The only tryptophan in the target sequence lay in a loop near its amino terminus, just ahead of strands that offered a binder both backbone hydrogen bonds and hydrophobic side chains. The target was the cell shape determination protein CcmA from Thauera, possibly a single domain of it.

Target sequence: MTQYQDWEAGSLIIGEGVRLNGKIEAPGTVLVNGAIDGDISAQDIRIGASGRVSGSLSGQNIDLAGQAGQSIAAVKHLVIRSGATVTGNIKYQTIEIESGARIEGSLESNDRVERPKASNLMRG

Starting minibinder, 64 residues: SSIILNNKVGGIKMELDLIEEKQVLEVIVADEKDGKKKRERLTITRDGDEVNPDLEVLEEVPLN

Predicted structure:
């Protein structure tokens, strides 16, 4: 009961063992615990520790605990968890990087109005 | 050798290349008339060239 009160309508849950190729657009949250080759666009995107996405992620808030690449665009906030491996082009307004995260590629902040603090880079 | 599903469920749009004969996902869908959210199991099966989505309500919750 309480877990599902936090889930927006228009959310998609992709469980372990699920493998998808293609494009997904959702107005809510996309949670990935399986494997996706392709593109995801949503309000929020969460890649679980067992999840893997190869392609592009586009959202307001993106939270990465698994494997993600090749293009990650967070309009607002990006979180990269300690077990995550993230590759490719990474764009964000603000970023948080937990100690132990592996990141290879380019990081580009969007600083049109406010700039993210550099504290996330000190953790990684 | 792939079959593409162009499917729209609860505001979610998917264009998927179906590799497996059966895919099982979960979606959260709003019911406009009841003011409730439903967690649903979306089962997508492939029979030759035909693709059949099916929805099964797992749980109903109020929107707020």
């Amino acid at each position: 009961m309480t877990q599902y009160q936090d889930w927006e309508a228009g959310s998609l849950i992709i469980g372990e063992g699920v493998r998808l190729n293609g494009k997904i657009e959702a107005p809510g949250t996309v949670l990935v615990n399986g494997a996706i080759d392709g593109d995801i666009s949503a309000q929020d995107i969460r890649i679980g520790a067992s999840g893997r996405v190869s392609g592009s992620l586009s959202g307001q808030n993106i939270d990465l605990a698994g494997q993600a690449g090749q293009s990650i665009a967070a309009v607002k906030h990006l979180v990269i968890r300690s077990g995550a491996t993230v590759t490719g082009n990474i764009k964000y307004q603000t970023i948080e990087i937990e100690s132990g995260a592996r990141i290879e590629g380019s990081l580009e902040s969007n600083d049109r109005v406010e700039r993210p603090k550099a504290s996330n880079l000190m953790r990684g | 050798s792939s079959i593409i599903l162009n499917n729209k469920v609860g505001g979610i749009k998917m264009e998927l290349d179906l590799i497996e004969e059966k895919q099982v996902l979960e979606v959260i869908v709003a019911d406009e008339k009841d003011g409730k959210k439903k967690r649903e199991r979306l089962t997508i099966t492939r029979d030759g060239d035909e693709v059949n989505p099916d929805l099964e309500v797992l749980e109903e919750v109020p929107l707020n």

All structures and outcomes described here came from computation, not from experiment.

In the starting model, the binder's second strand paired with the backbone of target Asn21, Lys23 and Glu25, and its third with target Gly10, Ser11 and Ile13. Its fourth strand reached the loop bearing target Tyr4 and Trp7. Each round changed the binder, working from the best design so far.

## Round 1: Position 39

The first change was arginine 39 to histidine, in the fourth strand, where the arginine had rested against target Tyr4. Predicted binding was much stronger, and the change was carried forward. His39 kept that contact while also touching and hydrogen-bonding to target Thr2. A compact polar ring probably suited this loop better than a long, flexible side chain.

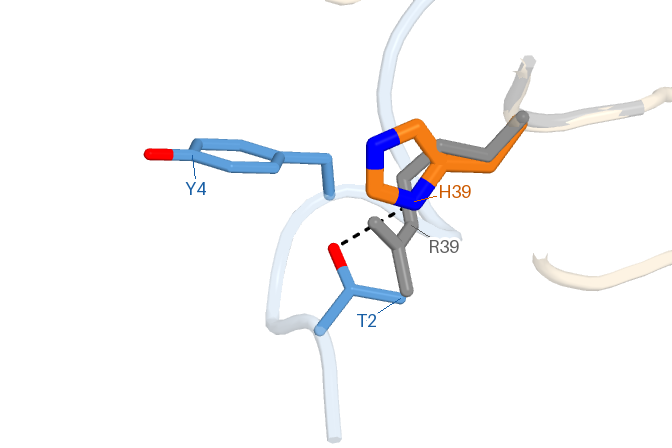
Arginine 39 to histidine beside target Thr2 and Tyr4, with the old side chain gray, the new one orange and target residues blue. Only one of the repeated predictions is pictured each time, with dashes for its possible hydrogen bonds; a bond that most other predictions lack is treated as absent in the text.

## Round 2: Position 26

Glutamate 26, which lay against target Ile13 and paired with its backbone, was changed to asparagine. The variant underperformed badly in silico. Asn26 kept both interactions, although binder His39 no longer packed against target Thr2. Glutamate's charge or length may have mattered, but the local contacts did not show how.

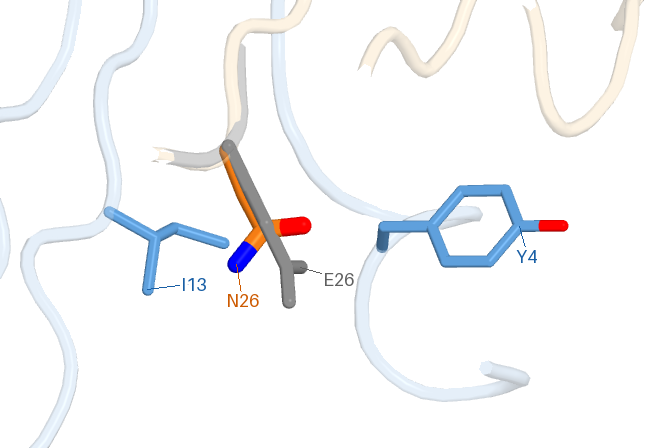
Glutamate 26 to asparagine, with target Tyr4 and Ile13.

## Round 3: Position 28

Isoleucine 28 to histidine altered a third-strand residue that touched target Tyr4, Ser11 and Ile13 and made backbone hydrogen bonds to Gly10 and Ser11. This was predicted to destabilize the complex greatly. His28 preserved the pairing but traded target Tyr4 for Trp7, to which it hydrogen-bonded, and binder His39 lost its packing on target Thr2. A polar ring was probably a poor substitute for a branched aliphatic group here.

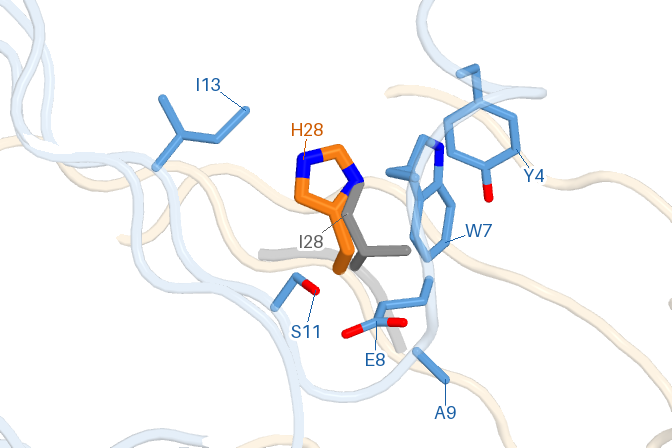
Isoleucine 28 to histidine among target Tyr4, Trp7, Ser11 and Ile13.

## Round 4: Positions 25 and 59

Leucine 25 to valine came with glutamate 59 to aspartate. The third-strand leucine had contacted target Leu12 and Ile14, while the fifth-strand glutamate grazed target Thr2 and Gln5. Predicted binding was far weaker. Val25 reached only target Leu12, and Asp59 made no lasting contact. Shorter reach was a plausible cause, though neither change was tested alone.

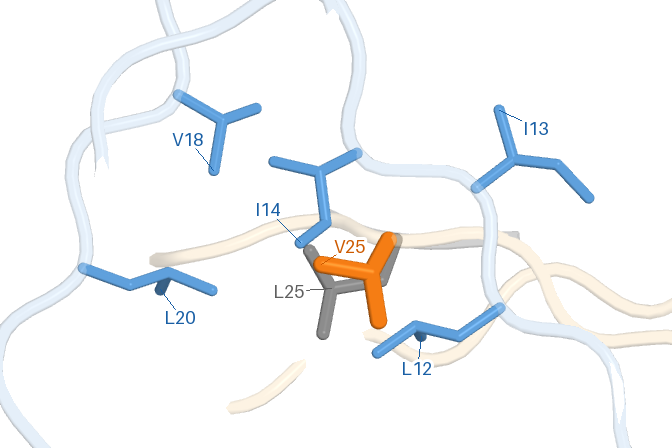
Leucine 25 to valine near target Leu12, Ile14 and Leu20.

## Round 5: Position 12

In the second strand, isoleucine 12 was changed to methionine. It had nestled against target Gly10, Ser11, Leu12 and Ala26. The change was predicted to weaken binding sharply. Met12 touched the same residues, so the contacts gave no clear explanation; perhaps the beta-branched isoleucine held the strand more firmly.

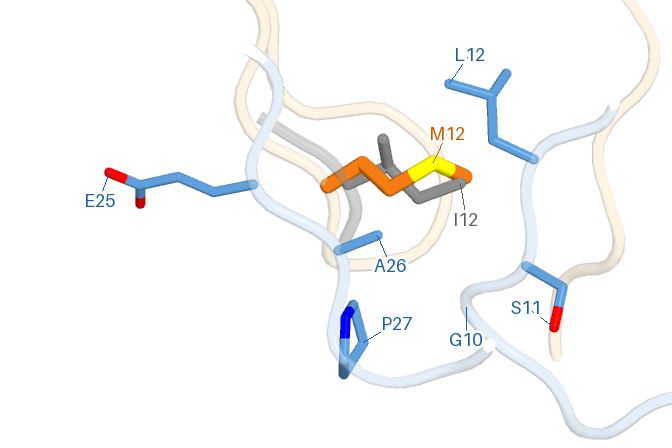
Isoleucine 12 to methionine, with target Gly10, Ser11, Leu12 and Ala26.

## Round 6: Position 20

Glutamate 20 to methionine replaced a loop residue that only brushed target Arg19. In silico, the design underperformed by a wide margin. Met20 settled against that arginine, while binder His39 stopped packing against target Thr2. The new contact may not have repaid the loss of a negative charge near a positive one.

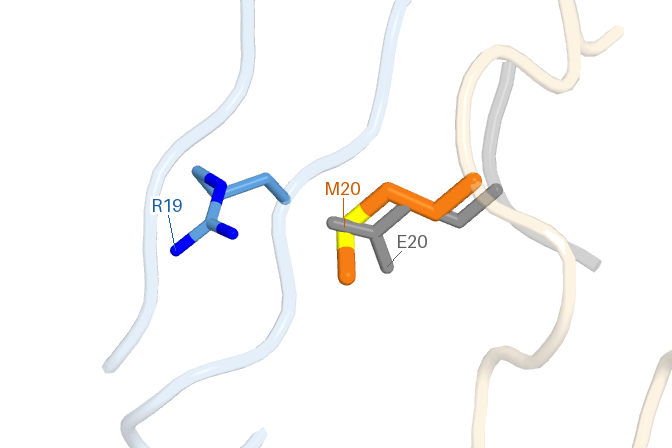
Glutamate 20 to methionine beside target Arg19.

## Round 7: Positions 17 and 29

This round combined aspartate 17 to lysine with valine 29 to methionine. Asp17 had touched target Asn21 and paired with its backbone, and Val29 had skimmed target Ala9 and Gly10. The pair was predicted to destabilize the complex severely. The binder could not be placed reliably, leaving no contacts to interpret and no way to apportion the effect.

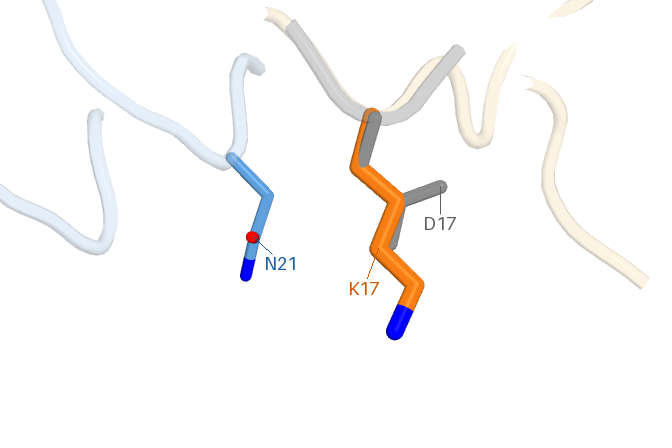
Aspartate 17 to lysine, with target Asn21.

## Round 8: Positions 28 and 59

Isoleucine 28 to phenylalanine was paired with glutamate 59 to lysine. The isoleucine had lain against target Tyr4, Ser11 and Ile13, and the glutamate had just reached target Thr2 and Gln5. Predicted binding was weaker. Phe28 exchanged target Tyr4 for Asp6 and Trp7, and Lys59 met target Tyr4. Binder Lys37 gained a salt bridge to target Asp6 but lost its hydrogen bond to Gln5. Either change may have disturbed the fit to this loop.

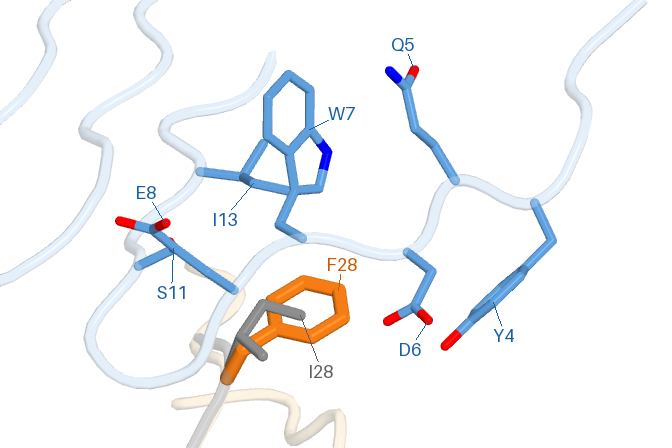
Isoleucine 28 to phenylalanine among target Tyr4, Asp6, Trp7, Ser11 and Ile13.

## Round 9: Position 25

Leucine 25 to histidine changed the side chain facing target Leu12 and Ile14. It was predicted to weaken binding greatly. His25 kept both neighbors and added target Leu20, though binder His39 lost its packing against target Thr2. Placing a polar ring among hydrocarbon side chains probably cost more than the extra contact returned.

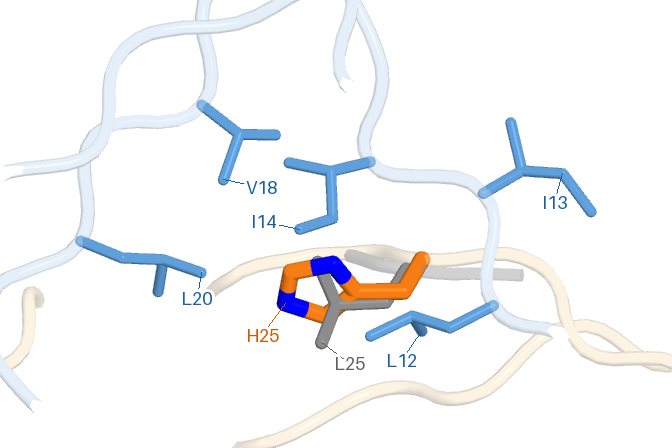
Leucine 25 to histidine near target Leu12, Ile14 and Leu20.

## Round 10: Position 16

Leucine 16, a second-strand residue resting on target Leu20, was changed to valine. Predicted binding became much weaker. Val16 touched target Asn21 and Gly22 as well as Leu20, so no partner went missing. Leucine's longer side chain may simply have filled the hydrophobic space better.

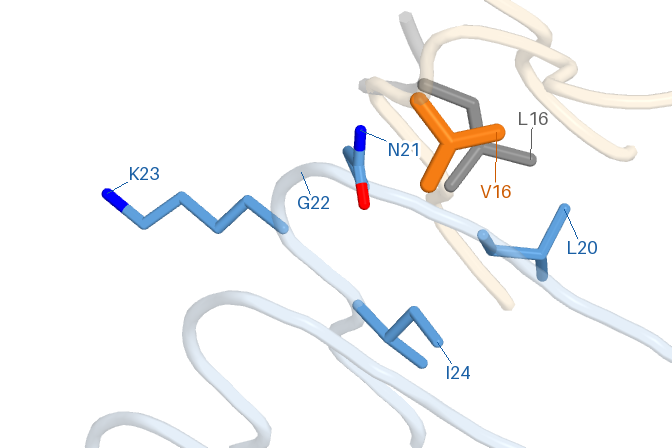
Leucine 16 to valine, with target Leu20, Asn21 and Gly22.

## Round 11: Positions 39 and 61

Histidine 39 to phenylalanine accompanied valine 61 to isoleucine. His39 had engaged target Thr2 and Tyr4, and Val61, in the fifth strand, target Gln5. Together they underperformed heavily in silico. Phe39 retained only target Tyr4, while Ile61 touched both Tyr4 and Gln5. Phenylalanine's inability to form the hydrogen bond to target Thr2 was a likely contributor, though its effect was not isolated.

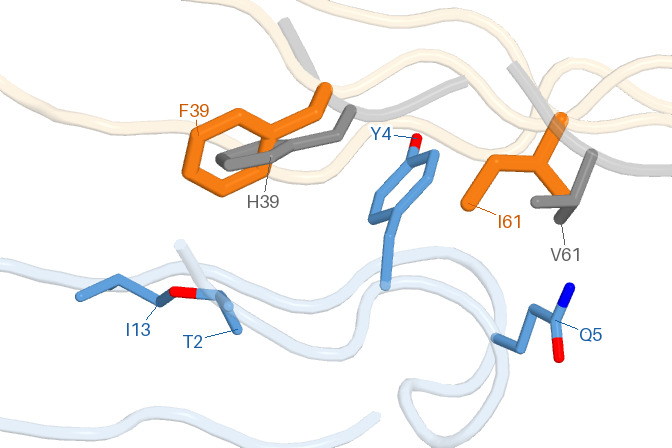
Histidine 39 to phenylalanine and valine 61 to isoleucine, with target Thr2, Tyr4 and Gln5.

## Round 12: Position 19

Isoleucine 19 to threonine altered a loop residue in faint contact with target Asn21. The change was predicted to stabilize the complex and joined His39 in the best design so far. Thr19 had no persistent target contact, but binder Leu25 now reached target Leu20. A smaller, more polar residue may have suited the loop and let the adjoining strand settle.

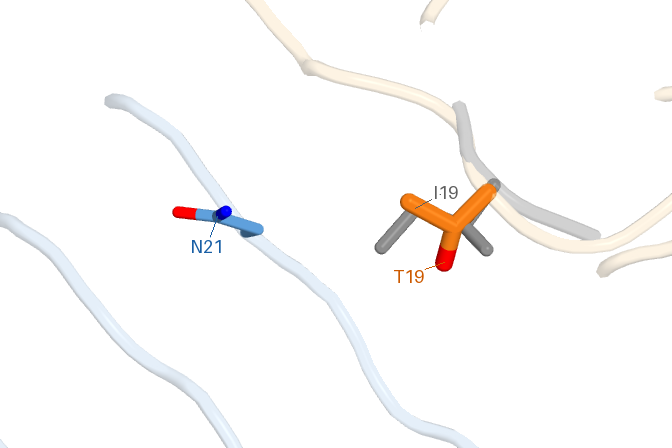
Isoleucine 19 to threonine near target Asn21.

## Round 13: Position 11

Glycine 11, in a loop that grazed target Glu25 and Pro27, was changed to aspartate. Predicted binding was far weaker. Asp11 made only glancing contacts, and neighboring binder Ile12 lost touch with target Ser11 and Leu12. The loop may have needed glycine's backbone freedom, or target Glu25 may have repelled the new charge.

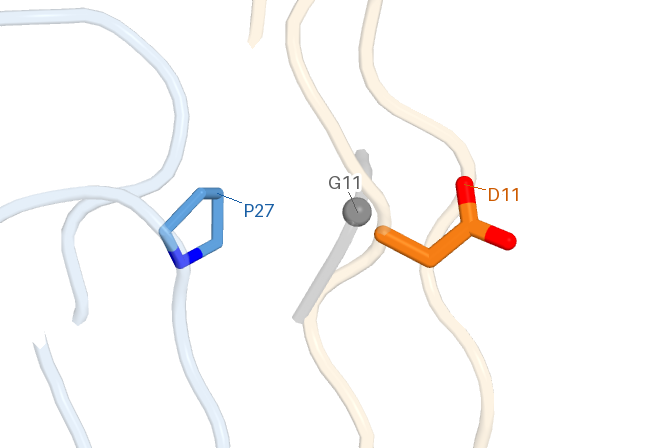
Glycine 11 to aspartate beside target Pro27.

## Round 14: Positions 7 and 53

Asparagine 7 to isoleucine, in the first strand, came with proline 53 to valine, in the fifth. Neither original residue had consistently touched the target. The pair outperformed the best design so far in silico, and both changes were kept. The new residues also stayed off the target, but binder Met14 gained contact with target Leu12 and Ile24. Isoleucine and valine favor strands, so either or both may have steadied the binder's sheet.

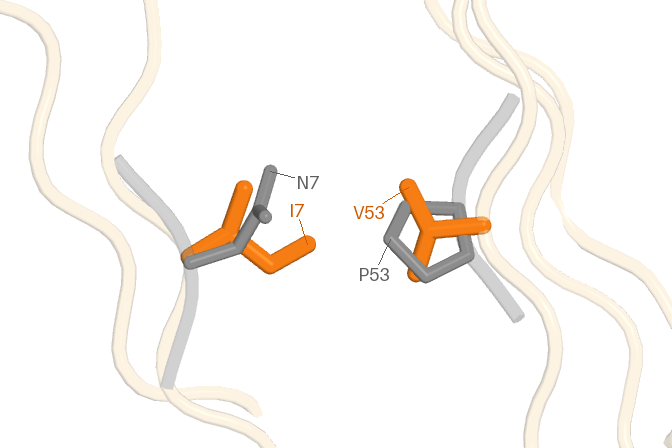
Asparagine 7 to isoleucine and proline 53 to valine, with no target residue near enough to show.

## Round 15: Position 26

Glutamate 26 to glutamine changed the third-strand partner of target Ile13. This was predicted to weaken binding. The binder shifted: Gln26 merely brushed target Val18, binder Ile28 took over the pairing with target Ile13, and binder Leu16 and Gln23 left target Leu20. Since both amides tried here removed a charge, the carboxylate may have helped indirectly.

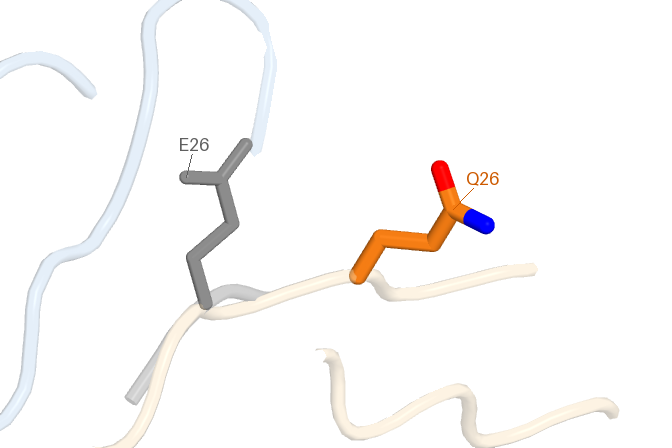
Glutamate 26 to glutamine, with the earlier binder overlaid on the new pose and no target residue near enough to show.

## Round 16: Position 61

Valine 61, which leaned on target Gln5, was changed to proline. The variant underperformed in silico. Pro61 held no stable contact with the target. Lacking a backbone amide hydrogen, proline may also have unsettled the fifth strand.

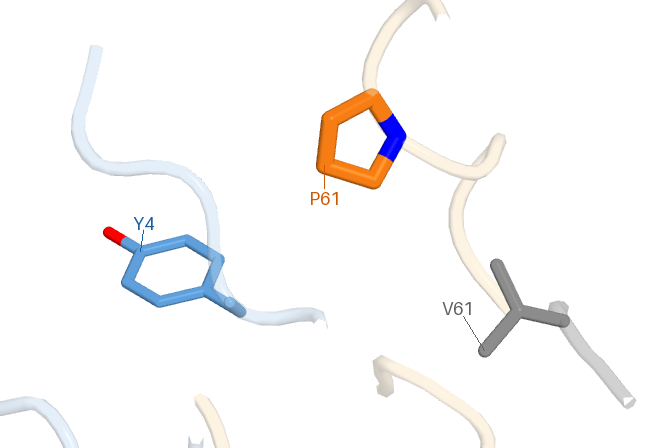
Valine 61 to proline near target Tyr4, with the earlier binder overlaid on the new pose.

## Round 17: Position 16

Leucine 16 to asparagine put an amide where the leucine had met target Leu20. It was predicted to destabilize the complex markedly. Asn16 still touched that residue, but binder Gln23 and Leu25 no longer did. Taken with the valine result, this suggested that the position needed both leucine's reach and its nonpolar character.

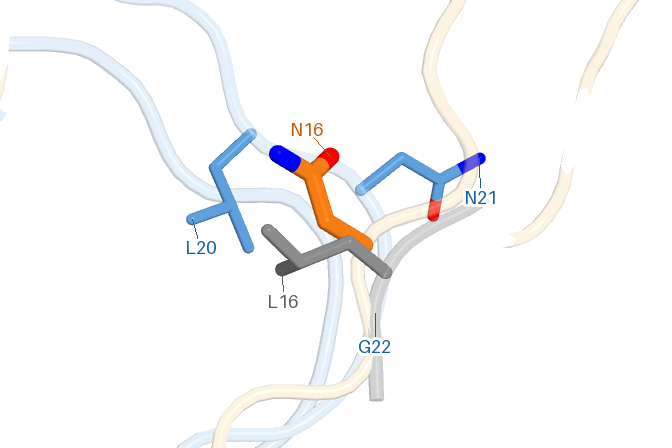
Leucine 16 to asparagine, with target Leu20, Asn21 and Gly22.

## Round 18: Position 17

Aspartate 17, paired through its backbone with target Asn21, was changed to tyrosine. Predicted binding was weaker. Tyr17 kept the pairing and lay against target Asn21 and Gly22, so the contacts did not explain the result. A small or acidic residue may have been preferable.

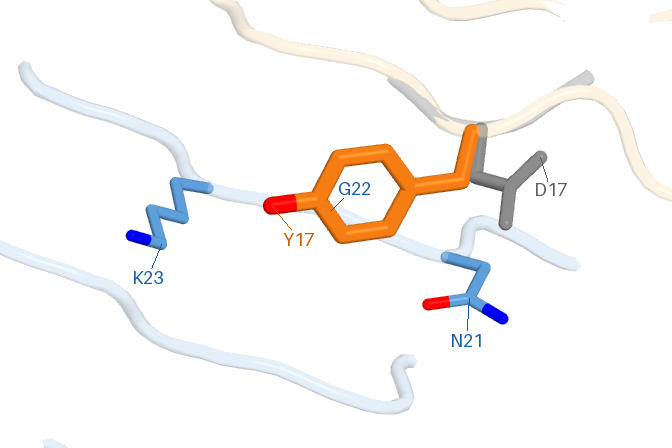
Aspartate 17 to tyrosine beside target Asn21, Gly22 and Lys23.

## Round 19: Positions 27 and 39

Valine 27 to phenylalanine was combined with histidine 39 to isoleucine. Val27 had lightly touched target Ser11 and Leu12, while His39 held target Thr2 and Tyr4. The combination underperformed in silico. Phe27 reached target Leu12, Ile14 and Leu20, but binder Met14 and Leu25 lost target Leu12, and Ile39 kept only target Tyr4. Crowding by the ring, loss of the hydrogen bond to target Thr2, or both may have been responsible.

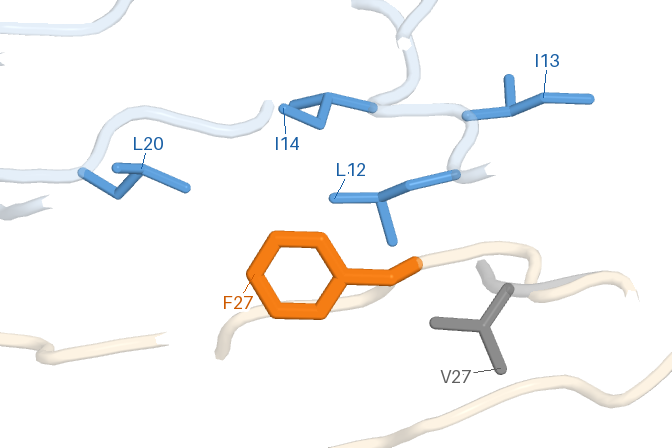
Valine 27 to phenylalanine among target Leu12, Ile14 and Leu20, with the earlier binder overlaid on the new pose.

## What the predictions favored

The best design overall came from round 14 and carried Ile7, Thr19, His39 and Val53. It far outperformed the start in silico, and its interface was modelled with confidence.

Final sequence: SSIILNIKVGGIKMELDLTEEKQVLEVIVADEKDGKKKHERLTITRDGDEVNVDLEVLEEVPLN

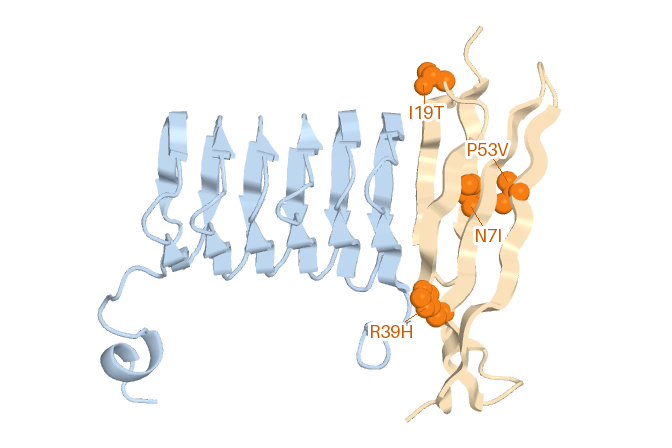
The whole final complex, with the target pale blue, the binder pale orange and side chains that differ from the start as orange spheres.

The predictions favored a binder that paired with the target's strands, through binder Lys13, Glu15 and Asp17 along one and Glu26 and Ile28 along the other. Target Leu12, Ile14, Leu20 and Ile24 were best covered by nonpolar side chains: leucines at binder positions 16 and 25, supported by Met14. Branched isoleucines were preferred at binder positions 12 and 28. At the target's amino-terminal loop, the models favored a compact hydrogen-bonding ring at binder position 39, alongside Lys37 and Val61.

Elsewhere in the binder, they favored glycine at 11, acidic residues at 17, 20 and 26, threonine at 19 and, tested only together, strand-forming residues at 7 and 53. The changes to avoid, by these predictions, were shorter or polar replacements for the interface leucines, rings at 28, proline at 61 and probably any residue at 39 unable to hydrogen-bond to target Thr2.